A binder for a charged helical surface has to cover the few exposed nonpolar groups while leaving the neighbouring charges paired or in water. Tubulin-specific chaperone A from Metschnikowiaceae posed this problem, at a site where lysine, arginine and glutamate mingled with hydrophobic residues on helices and an adjoining loop. All structures and binding effects described here were computed, and none was measured.

The target sequence was: MRTAQLKLTPDMSPTPLEIKTKAVQRLLKEEQLYLKEISEQEEQLQQMRASDTDEYEIKKYEKVLDESKRMVPELKKKIQEHAKGLKSYIEDYKGDEDTSDSKALLQKCGI

The starting nanobody was: EVQLVESGGGVVQPGGSLRLSCVASRIDFGADAMAWYRQTPGNQRDWLATIFDDGDKRYADSVKGRFTVSRDNAKNTVYLQMNSLRPEDTALYYCRDELQDYWGQGTLVTVSS

The predicted pose of the binder on its target:
């Protein structure tokens, strides 16, 4: 009986296109998580300044926020490096896999 | 330079278990898909399993249900738990960084009575 359809998530090894694409996807997701955390920390800091929060505690929290912000440039650099590798792979690609999702991802990276 | 070092190979009876480890040095492990392969003399390396940084896992049909891949990013380590071993599992086992295409030197597994 042949009731099952072929799935695009096979039991075969991942291809180089999939590996490179997922690496960029993961880094972009990580960047979004850092940006969300920074936004939440900024909102919390605003609330602390609007209340009777001790100045020492405000300065401690400002350091936490600064540390979070420092991670973003390093992550952006890593994203660009991986995105360029993916772009180079696609430019020389001679296989039959669909590259459209990977190309869309590169557009999000400004590549 | 980047190095992948496999360990945990040895001699085991059919039906037995082994746990292989692969420790990576001098790489950023976080985004890389990591994989296990094996090779018998005169043959190409066979893919066994891949684990992505988010814990998504894929297995070759020949080992599905018997082998489990896992990772510990804090230790920069990937594992292969091998259960219900069979003589045909005898091979040299390799760890691979699928993104950067680095290979380890391998660890030998022998399944023999």
């Amino acid at each position: 009986m042949r009731t099952a359809q072929l799935k695009l998530t096979p039991d075969m090894s991942p291809t180089p296109l999939e590996i490179k694409t997922k690496a960029v996807q993961r880094l972009l997701k990580e960047e979004q998580l850092y940006l969300k955390e920074i936004s939440e920390q900024e909102e919390q800091l605003q609330q602390m300044r609007a209340s009777d929060t001790d100045e020492y505690e405000i300065k401690k929290y400002e350091k936490v926020l600064d540390e979070s912000k420092r991670m973003v440039p390093e992550l952006k650099k890593k994203i660009q490096e991986h995105a360029k590798g993916l772009k180079s792979y696609i430019e020389d690609y001679k296989g039959d896999e669909d590259t459209s999702d990977s190309k869309a991802l590169l557009q999000k990276c400004g590549i | 330079e980047v190095q992948l070092v496999e360990s945990g190979g040895g001699v085991v009876q059919p039906g037995g278990s082994l746990r292989l480890s692969c420790v990576a040095s001098r790489i950023d492990f976080g985004a890389d898909a990591m994989a296990w392969y094996r090779q018998t003399p005169g043959n190409q390396r066979d893919w066994l399993a891949t684990i992505f940084d988010d814990g998504d896992k894929r297995y070759a049909d020949s080992v599905k249900g018997r082998f489990t891949v896992s990772r510990d990013n804090a230790k920069n380590t990937v594992y292969l738990q091998m259960n219900s071993l069979r003589p045909e599992d005898t091979a040299l086992y390799y760890c691979r960084d699928e993104l950067q295409d680095y290979w380890g030197q391998g660890t030998l597994v022998t399944v023999s009575s």

Numbering runs sequentially along each chain and follows no antibody scheme. In the starting model, the nanobody's first binding loop, CDR1, lay by target L27 and K78. CDR2 faced target P14, E18, I19, K22 and R26, while CDR3 met target I19, K20, A23 and H82. This design was the first lead, and each variant was made by mutating the current lead.

## Variant 1

The mutation A to I at position 31, in CDR1, had a positive predicted effect. Alanine had touched only target L27, whereas isoleucine also reached target R26. The larger side chain probably covered more nonpolar surface, which an arginine offers along its carbon stem. This variant became the current lead.

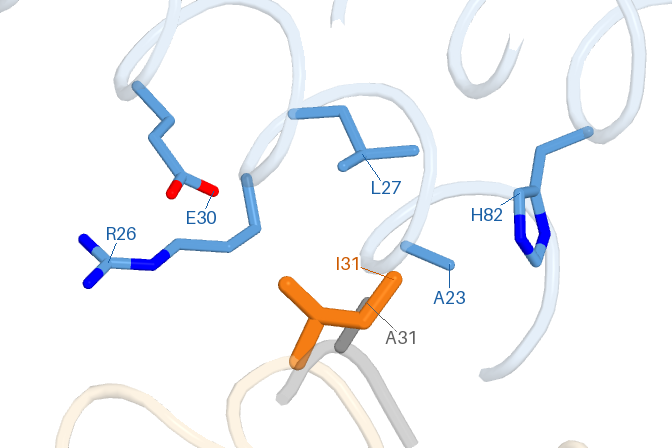
A to I at position 31, with the old side chain gray, the new one orange, and target residues including R26 and L27 blue. These views use one predicted model apiece and draw its polar contacts as dashes; the text follows the consensus of the predictions, so the two can differ.

## Variant 2

With D to S at position 53 (CDR2) and L to F at position 99 (CDR3), the nanobody was predicted to bind worse. Serine gave up a salt bridge to target R26. Phenylalanine kept leucine's contacts and added target K20, so touching more residues did not ensure a gain. Either mutation could have been responsible, and neither was kept.

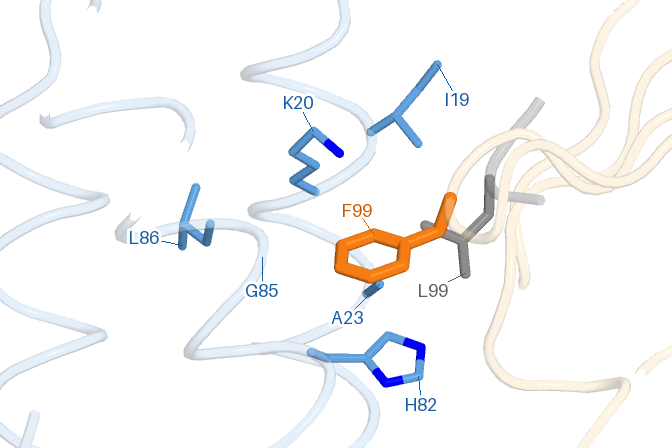
L to F at position 99, with target I19, K20, A23 and H82.

## Variant 3

This variant combined T to V at position 50, F to E at 52, R to Y at 58 and L to I at 99. It was a far poorer predicted binder and was discarded. No reliable binding geometry emerged. In the lead, binder F52 had covered target P14, I19 and K22, and a charge on that largely nonpolar patch was plausibly costly, though the other mutations may have contributed.

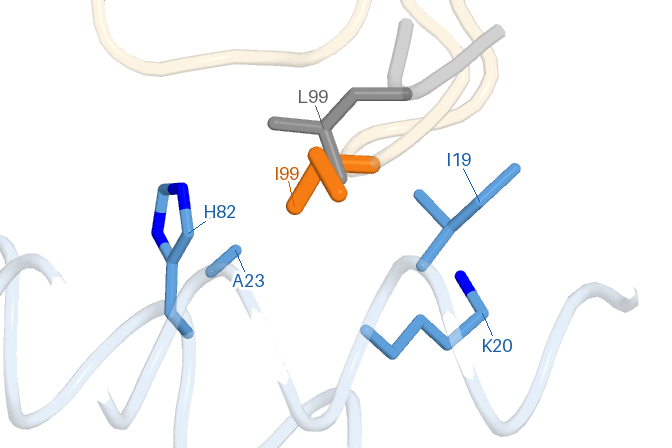
L to I at position 99, with target I19, K20, A23 and H82.

## Variant 4

G to S at position 30, in CDR1, left predicted binding about the same. Neither residue made lasting contact with the target, so the added hydroxyl apparently had nothing to engage. The lead retained glycine.

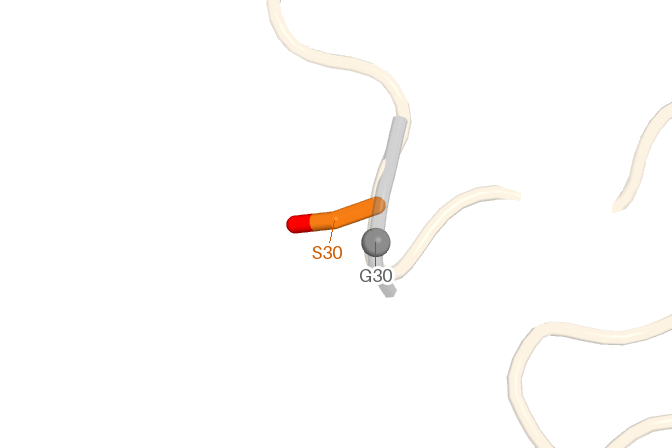
G to S at position 30, with no target residue near enough to draw.

## Variant 5

Two CDR3 mutations, E to I at position 98 and L to F at 99, had a strongly negative predicted effect. Both original residues had rested against target I19, and the variant could not be placed with confidence. Greater hydrophobicity did not help here, perhaps because the new shapes fitted badly. Both were dropped.

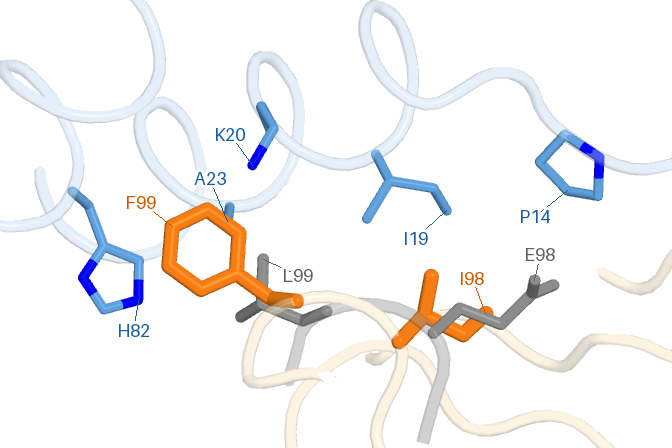
E to I at position 98 and L to F at 99, near target P14, I19 and H82.

## Variant 6

I to G at position 31, T to S at 50, D to Q at 56 and R to K at 58 gave a poorer predicted binder, which was set aside. Glycine lost the packing against target R26 and L27, and glutamine reduced a salt bridge with target K22 to a hydrogen bond. These losses seemed likelier causes than the conservative changes, since binder S50 still met target P14 and binder K58 still paired with target E18.

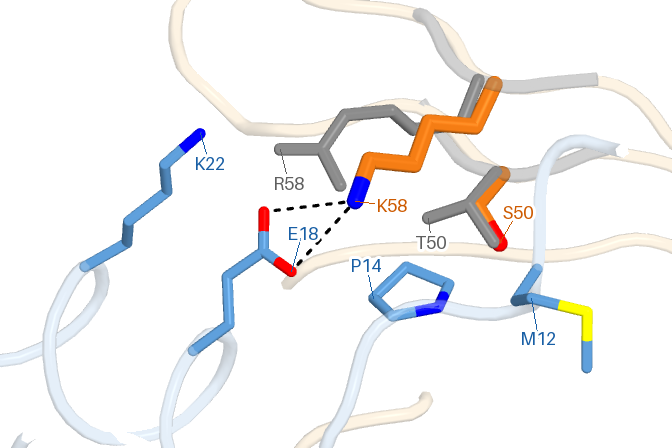
R to K at position 58 and T to S at 50, with target M12, P14, E18 and K22.

## Variant 7

G to S at position 30 returned alongside D to G at 53, and the variant was predicted to bind better. Glycine surrendered the salt bridge to target R26, but neighbouring binder D54 gained one to target K22. Serine only grazed target R26 and E30. Because serine alone had been neutral, glycine probably drove the gain, alone or with serine, perhaps by letting CDR2 settle differently. Both mutations entered the current lead.

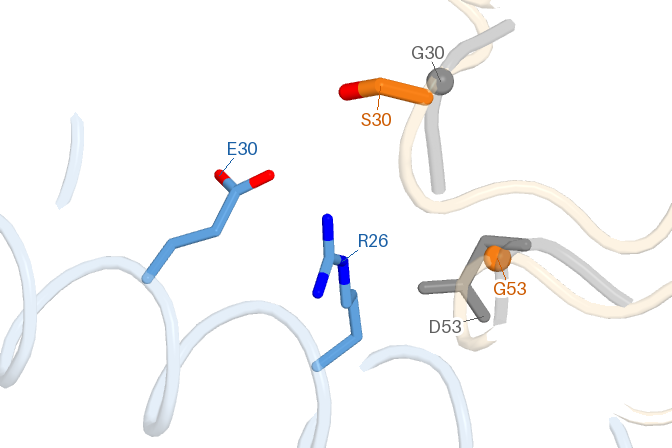
D to G at position 53 and G to S at 30, with target R26 and E30.

## Variant 8

The mutations were T to S at position 50, F to D at 52, D to G at 54 and E to Y at 98. Their predicted effect was strongly negative, and none was retained. The model gave no dependable arrangement of the complex. Losing the ring over target P14 and I19, or the charge paired with target K22, could have mattered, but the causes were inseparable.

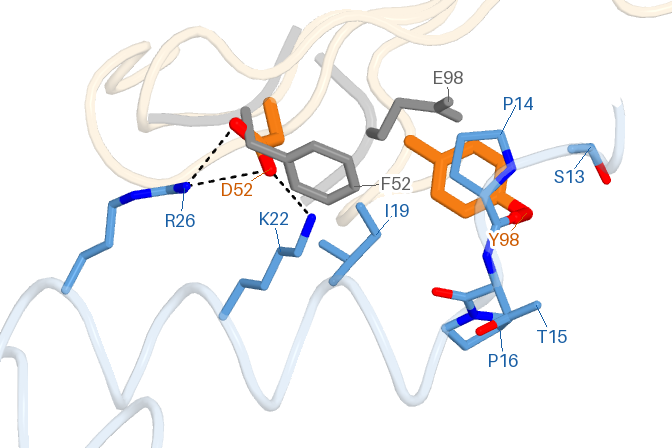
F to D at position 52 and E to Y at 98, near target P14, I19 and K22.

## Variant 9

CDR2 received F to R at position 52, D to Y at 54, D to N at 56 and R to W at 58. The variant was predicted to bind far worse, and its placement was uncertain. It had lost the acids paired with target K22 and the arginine paired with target E18, while gaining a positive charge near that same lysine. Charge complementarity probably suffered, and the lead stood.

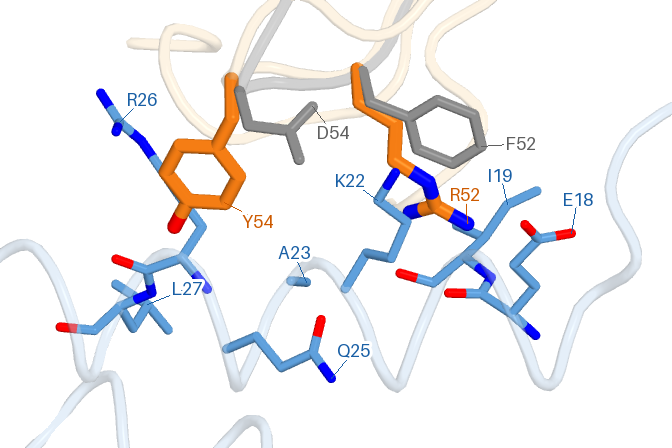
F to R at position 52 and D to Y at 54, overlaid on the earlier design's pose near target I19, K22 and R26.

## Variant 10

K to T at position 57, in CDR2, was about neutral for predicted binding. Neither side chain engaged the target steadily. Elsewhere, binder R58 gained contact with target P14 and moved clear of target K22, while binder L99 lost target H82. The mutation was not adopted.

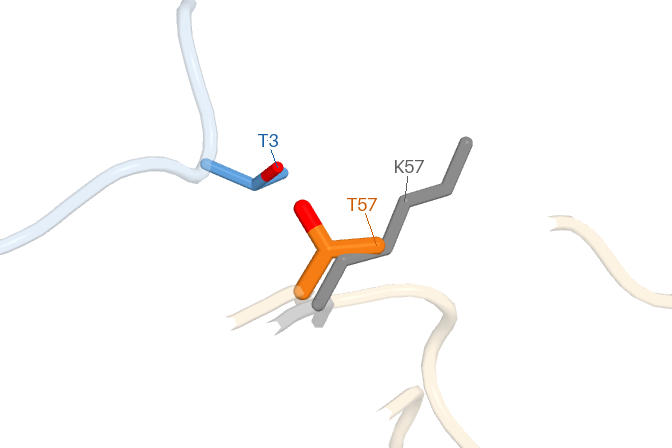
K to T at position 57, with target T3.

## Variant 11

D to T at position 54, D to L at 56, E to N at 98 and L to I at 99 produced a far poorer predicted binder. The nanobody sat differently, with its T54 and L56 against target Y34 and its I99 against target R26, K29 and E30. These new contacts apparently could not replace the salt bridges to target K22 and the packing around target I19. The lead was unchanged.

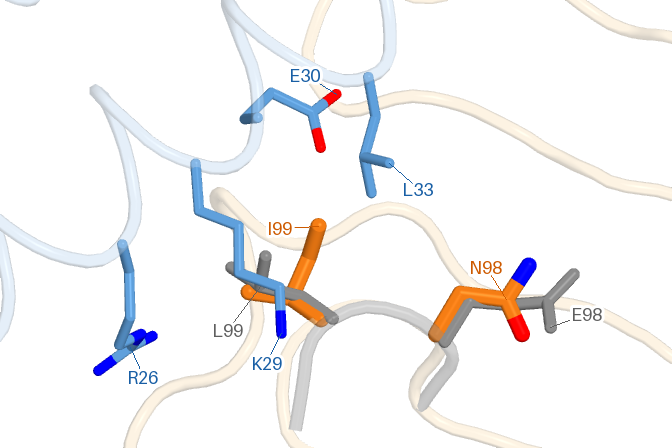
L to I at position 99 and E to N at 98, with the old binder overlaid on the new pose by target R26, K29, E30 and L33.

## Variant 12

D to Y at position 28, D to Q at 32, R to K at 58 and Q to E at 100 together had a positive predicted effect. Binder D28 had lacked a stable partner in the lead, whereas tyrosine lay against target L27, E30 and K78 and hydrogen bonded to that glutamate. A ring tipped with a hydroxyl suits such a mixed surface.

Binder K58 kept the salt bridge to target E18 without arginine's close approach to target K22. Binder Q32 stayed out of contact, and E100 only brushed target H82. Elsewhere, binder S30 gained a hydrogen bond to target E30, binder I31 reached target A23, and binder K64 paired with target D11. No single mutation could be credited, and all four passed into the current lead.

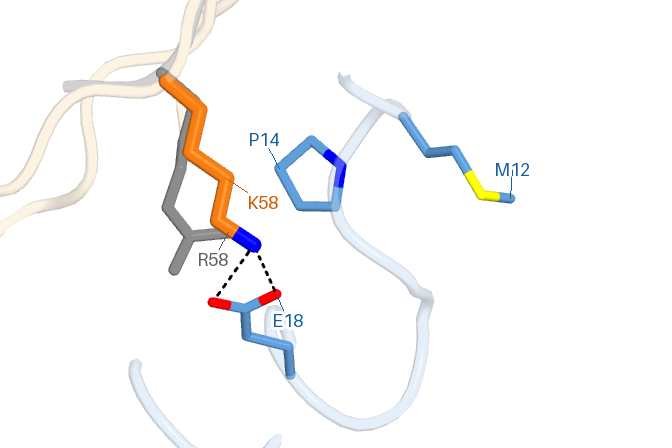
R to K at position 58, with target M12, P14 and E18.

## Variant 13

With I to S at position 31, G to A at 53, D to N at 56 and Y to F at 59, the nanobody was predicted to bind far worse. Serine kept target L27 but lost A23, R26 and H82, and asparagine forfeited the salt bridge to target K22. Alanine gained packing against target R26, while phenylalanine lost a marginal contact with target D11. As in variant 6, weakening positions 31 and 56 was a plausible cause. The variant was rejected.

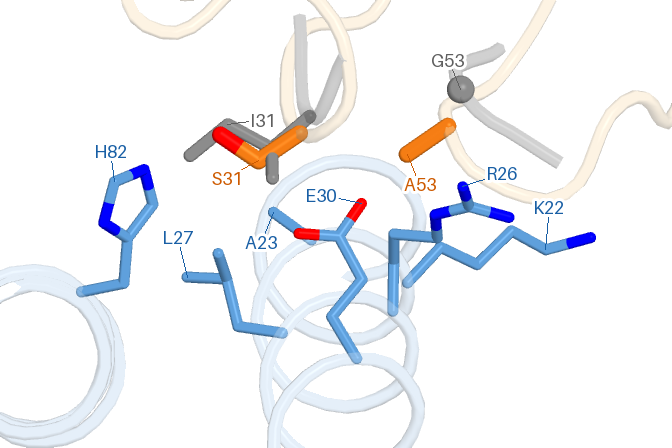
I to S at position 31 and G to A at 53, near target A23, R26, L27 and H82.

## Variant 14

The single mutation Y to S at position 28 had a negative predicted effect. Serine hydrogen bonded to target K78, but lost the ring's packing and the hydrogen bond to target E30. A small polar residue apparently could not span this patch, so tyrosine stayed.

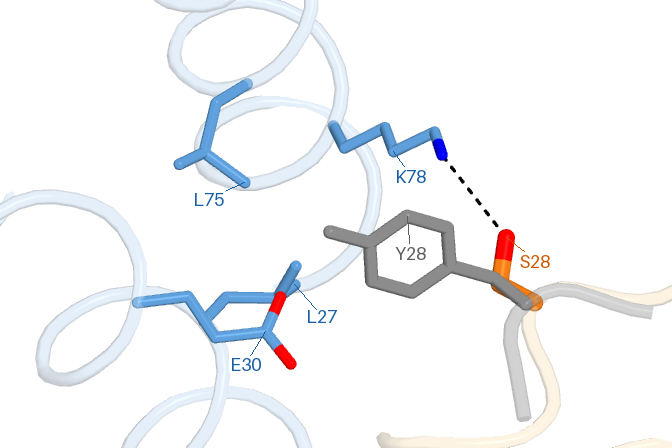
Y to S at position 28, with target L27, E30, L75 and K78.

## Variant 15

A to V at position 33 and F to V at 52 made a far poorer predicted binder, with no trustworthy model of the complex. Both original residues had touched target I19. Valine may have crowded the first position or underfilled the second, and neither mutation was kept.

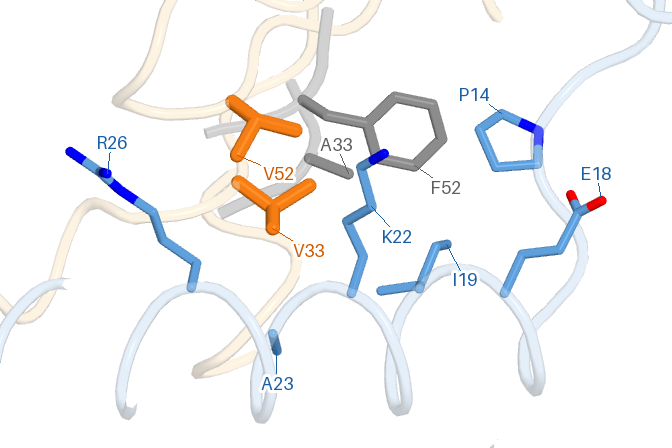
F to V at position 52 and A to V at 33, near target P14, E18, I19 and K22.

## Variant 16

For F to L at position 52 with G to I at 53, the predicted effect was strongly negative. The binding geometry was unresolved. Leucine preserved hydrophobicity but lacked the flat ring that had covered target P14, E18, I19 and K22, and isoleucine may have restricted the loop. The lead remained in place.

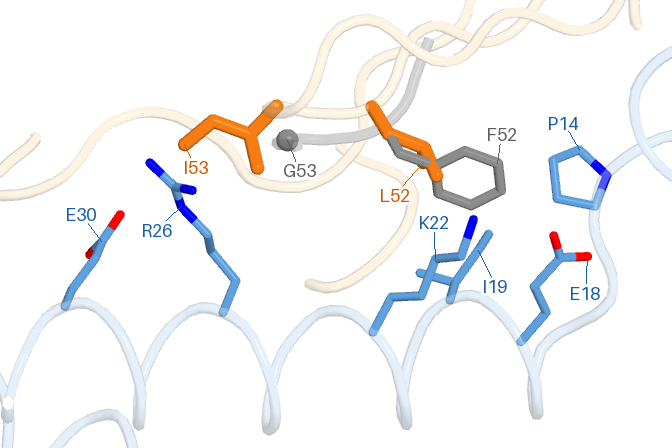
F to L at position 52 and G to I at 53, near target P14, I19, K22 and R26.

## Variant 17

After E to G at position 98 alone, the nanobody was predicted to bind far worse. Packing against target I19 nearly vanished, and the distant salt bridge between binder K64 and target D11 was lost. Glutamate's carbon stem probably served as packing surface, and glycine may also have loosened CDR3. Glutamate was retained.

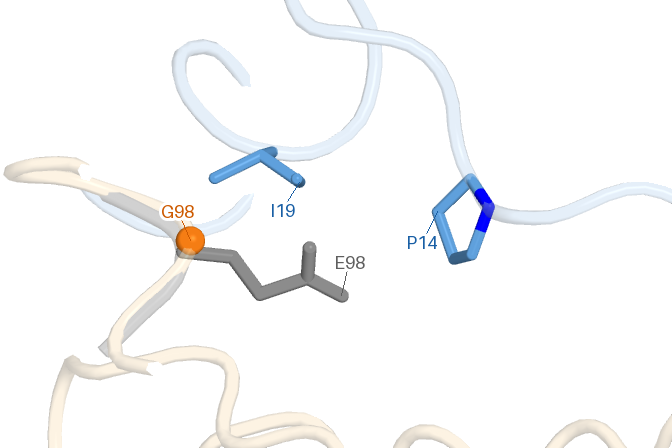
E to G at position 98, with target P14 and I19.

## Variant 18

D to P at position 54, in CDR2, left predicted binding essentially unchanged. The salt bridge to target K22 gave way to packing against target K22, Q25 and R26, and binder D56 also packed against that lysine. The exchange appeared roughly even, and the lead kept aspartate.

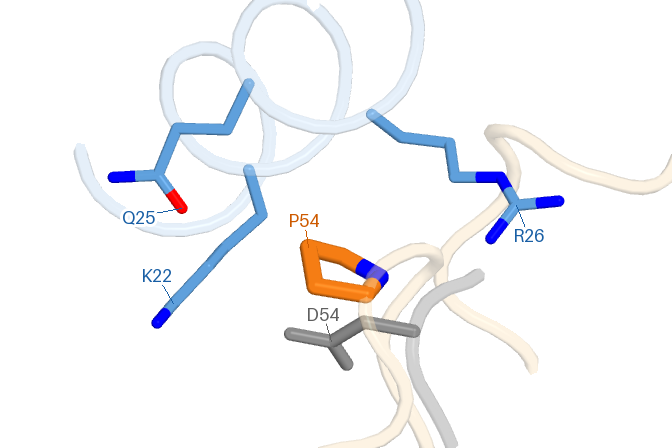
D to P at position 54, with target K22, Q25 and R26.

## The final design and its interface

Variant 12 was the best design overall, a far better predicted binder than the start, with a confidently modelled interface. Its changed residues were Y28, S30, I31, Q32, G53, K58 and E100.

Its sequence was: EVQLVESGGGVVQPGGSLRLSCVASRIYFSIQAMAWYRQTPGNQRDWLATIFGDGDKKYADSVKGRFTVSRDNAKNTVYLQMNSLRPEDTALYYCRDELEDYWGQGTLVTVSS

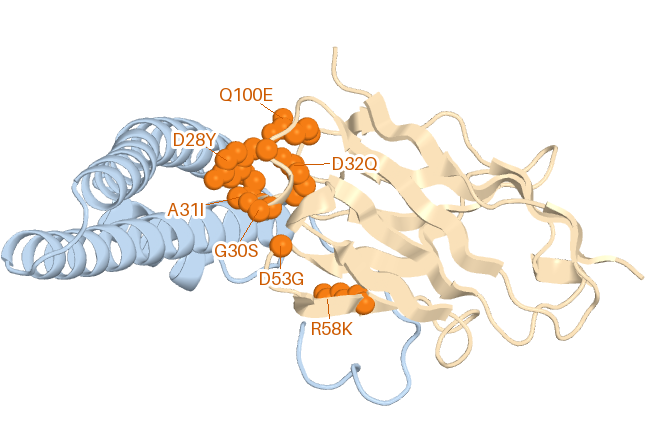
The final complex, with the target pale blue, the binder pale orange, and side chains that differ from the start as orange spheres.

The predictions favored substantial side chains around target L27: tyrosine at binder position 28, for packing and hydrogen bonding, and hydrophobic isoleucine at 31. They also favored glutamate over glycine at 98, against target I19. Single mutations supported each of these preferences.

Binder F52 covered target P14 and I19, with binder A33, W47, T50 and L99 completing the surrounding packing. Every variant lacking that ring was predicted to bind far worse, although each carried other mutations. Around this core, the favored design placed a hydroxyl at 30 by target E30, glycine at 53, acids at 54 and 56 by target K22, and lysines at 58 and 64 by target E18 and D11. Proline could replace the acid at 54, and position 57 tolerated threonine.

On the less direct evidence of combined mutations, the predictions favored avoiding charged or aliphatic replacements at 52, small residues at 31, loss of the acid at 56, and phenylalanine or isoleucine in place of leucine at 99.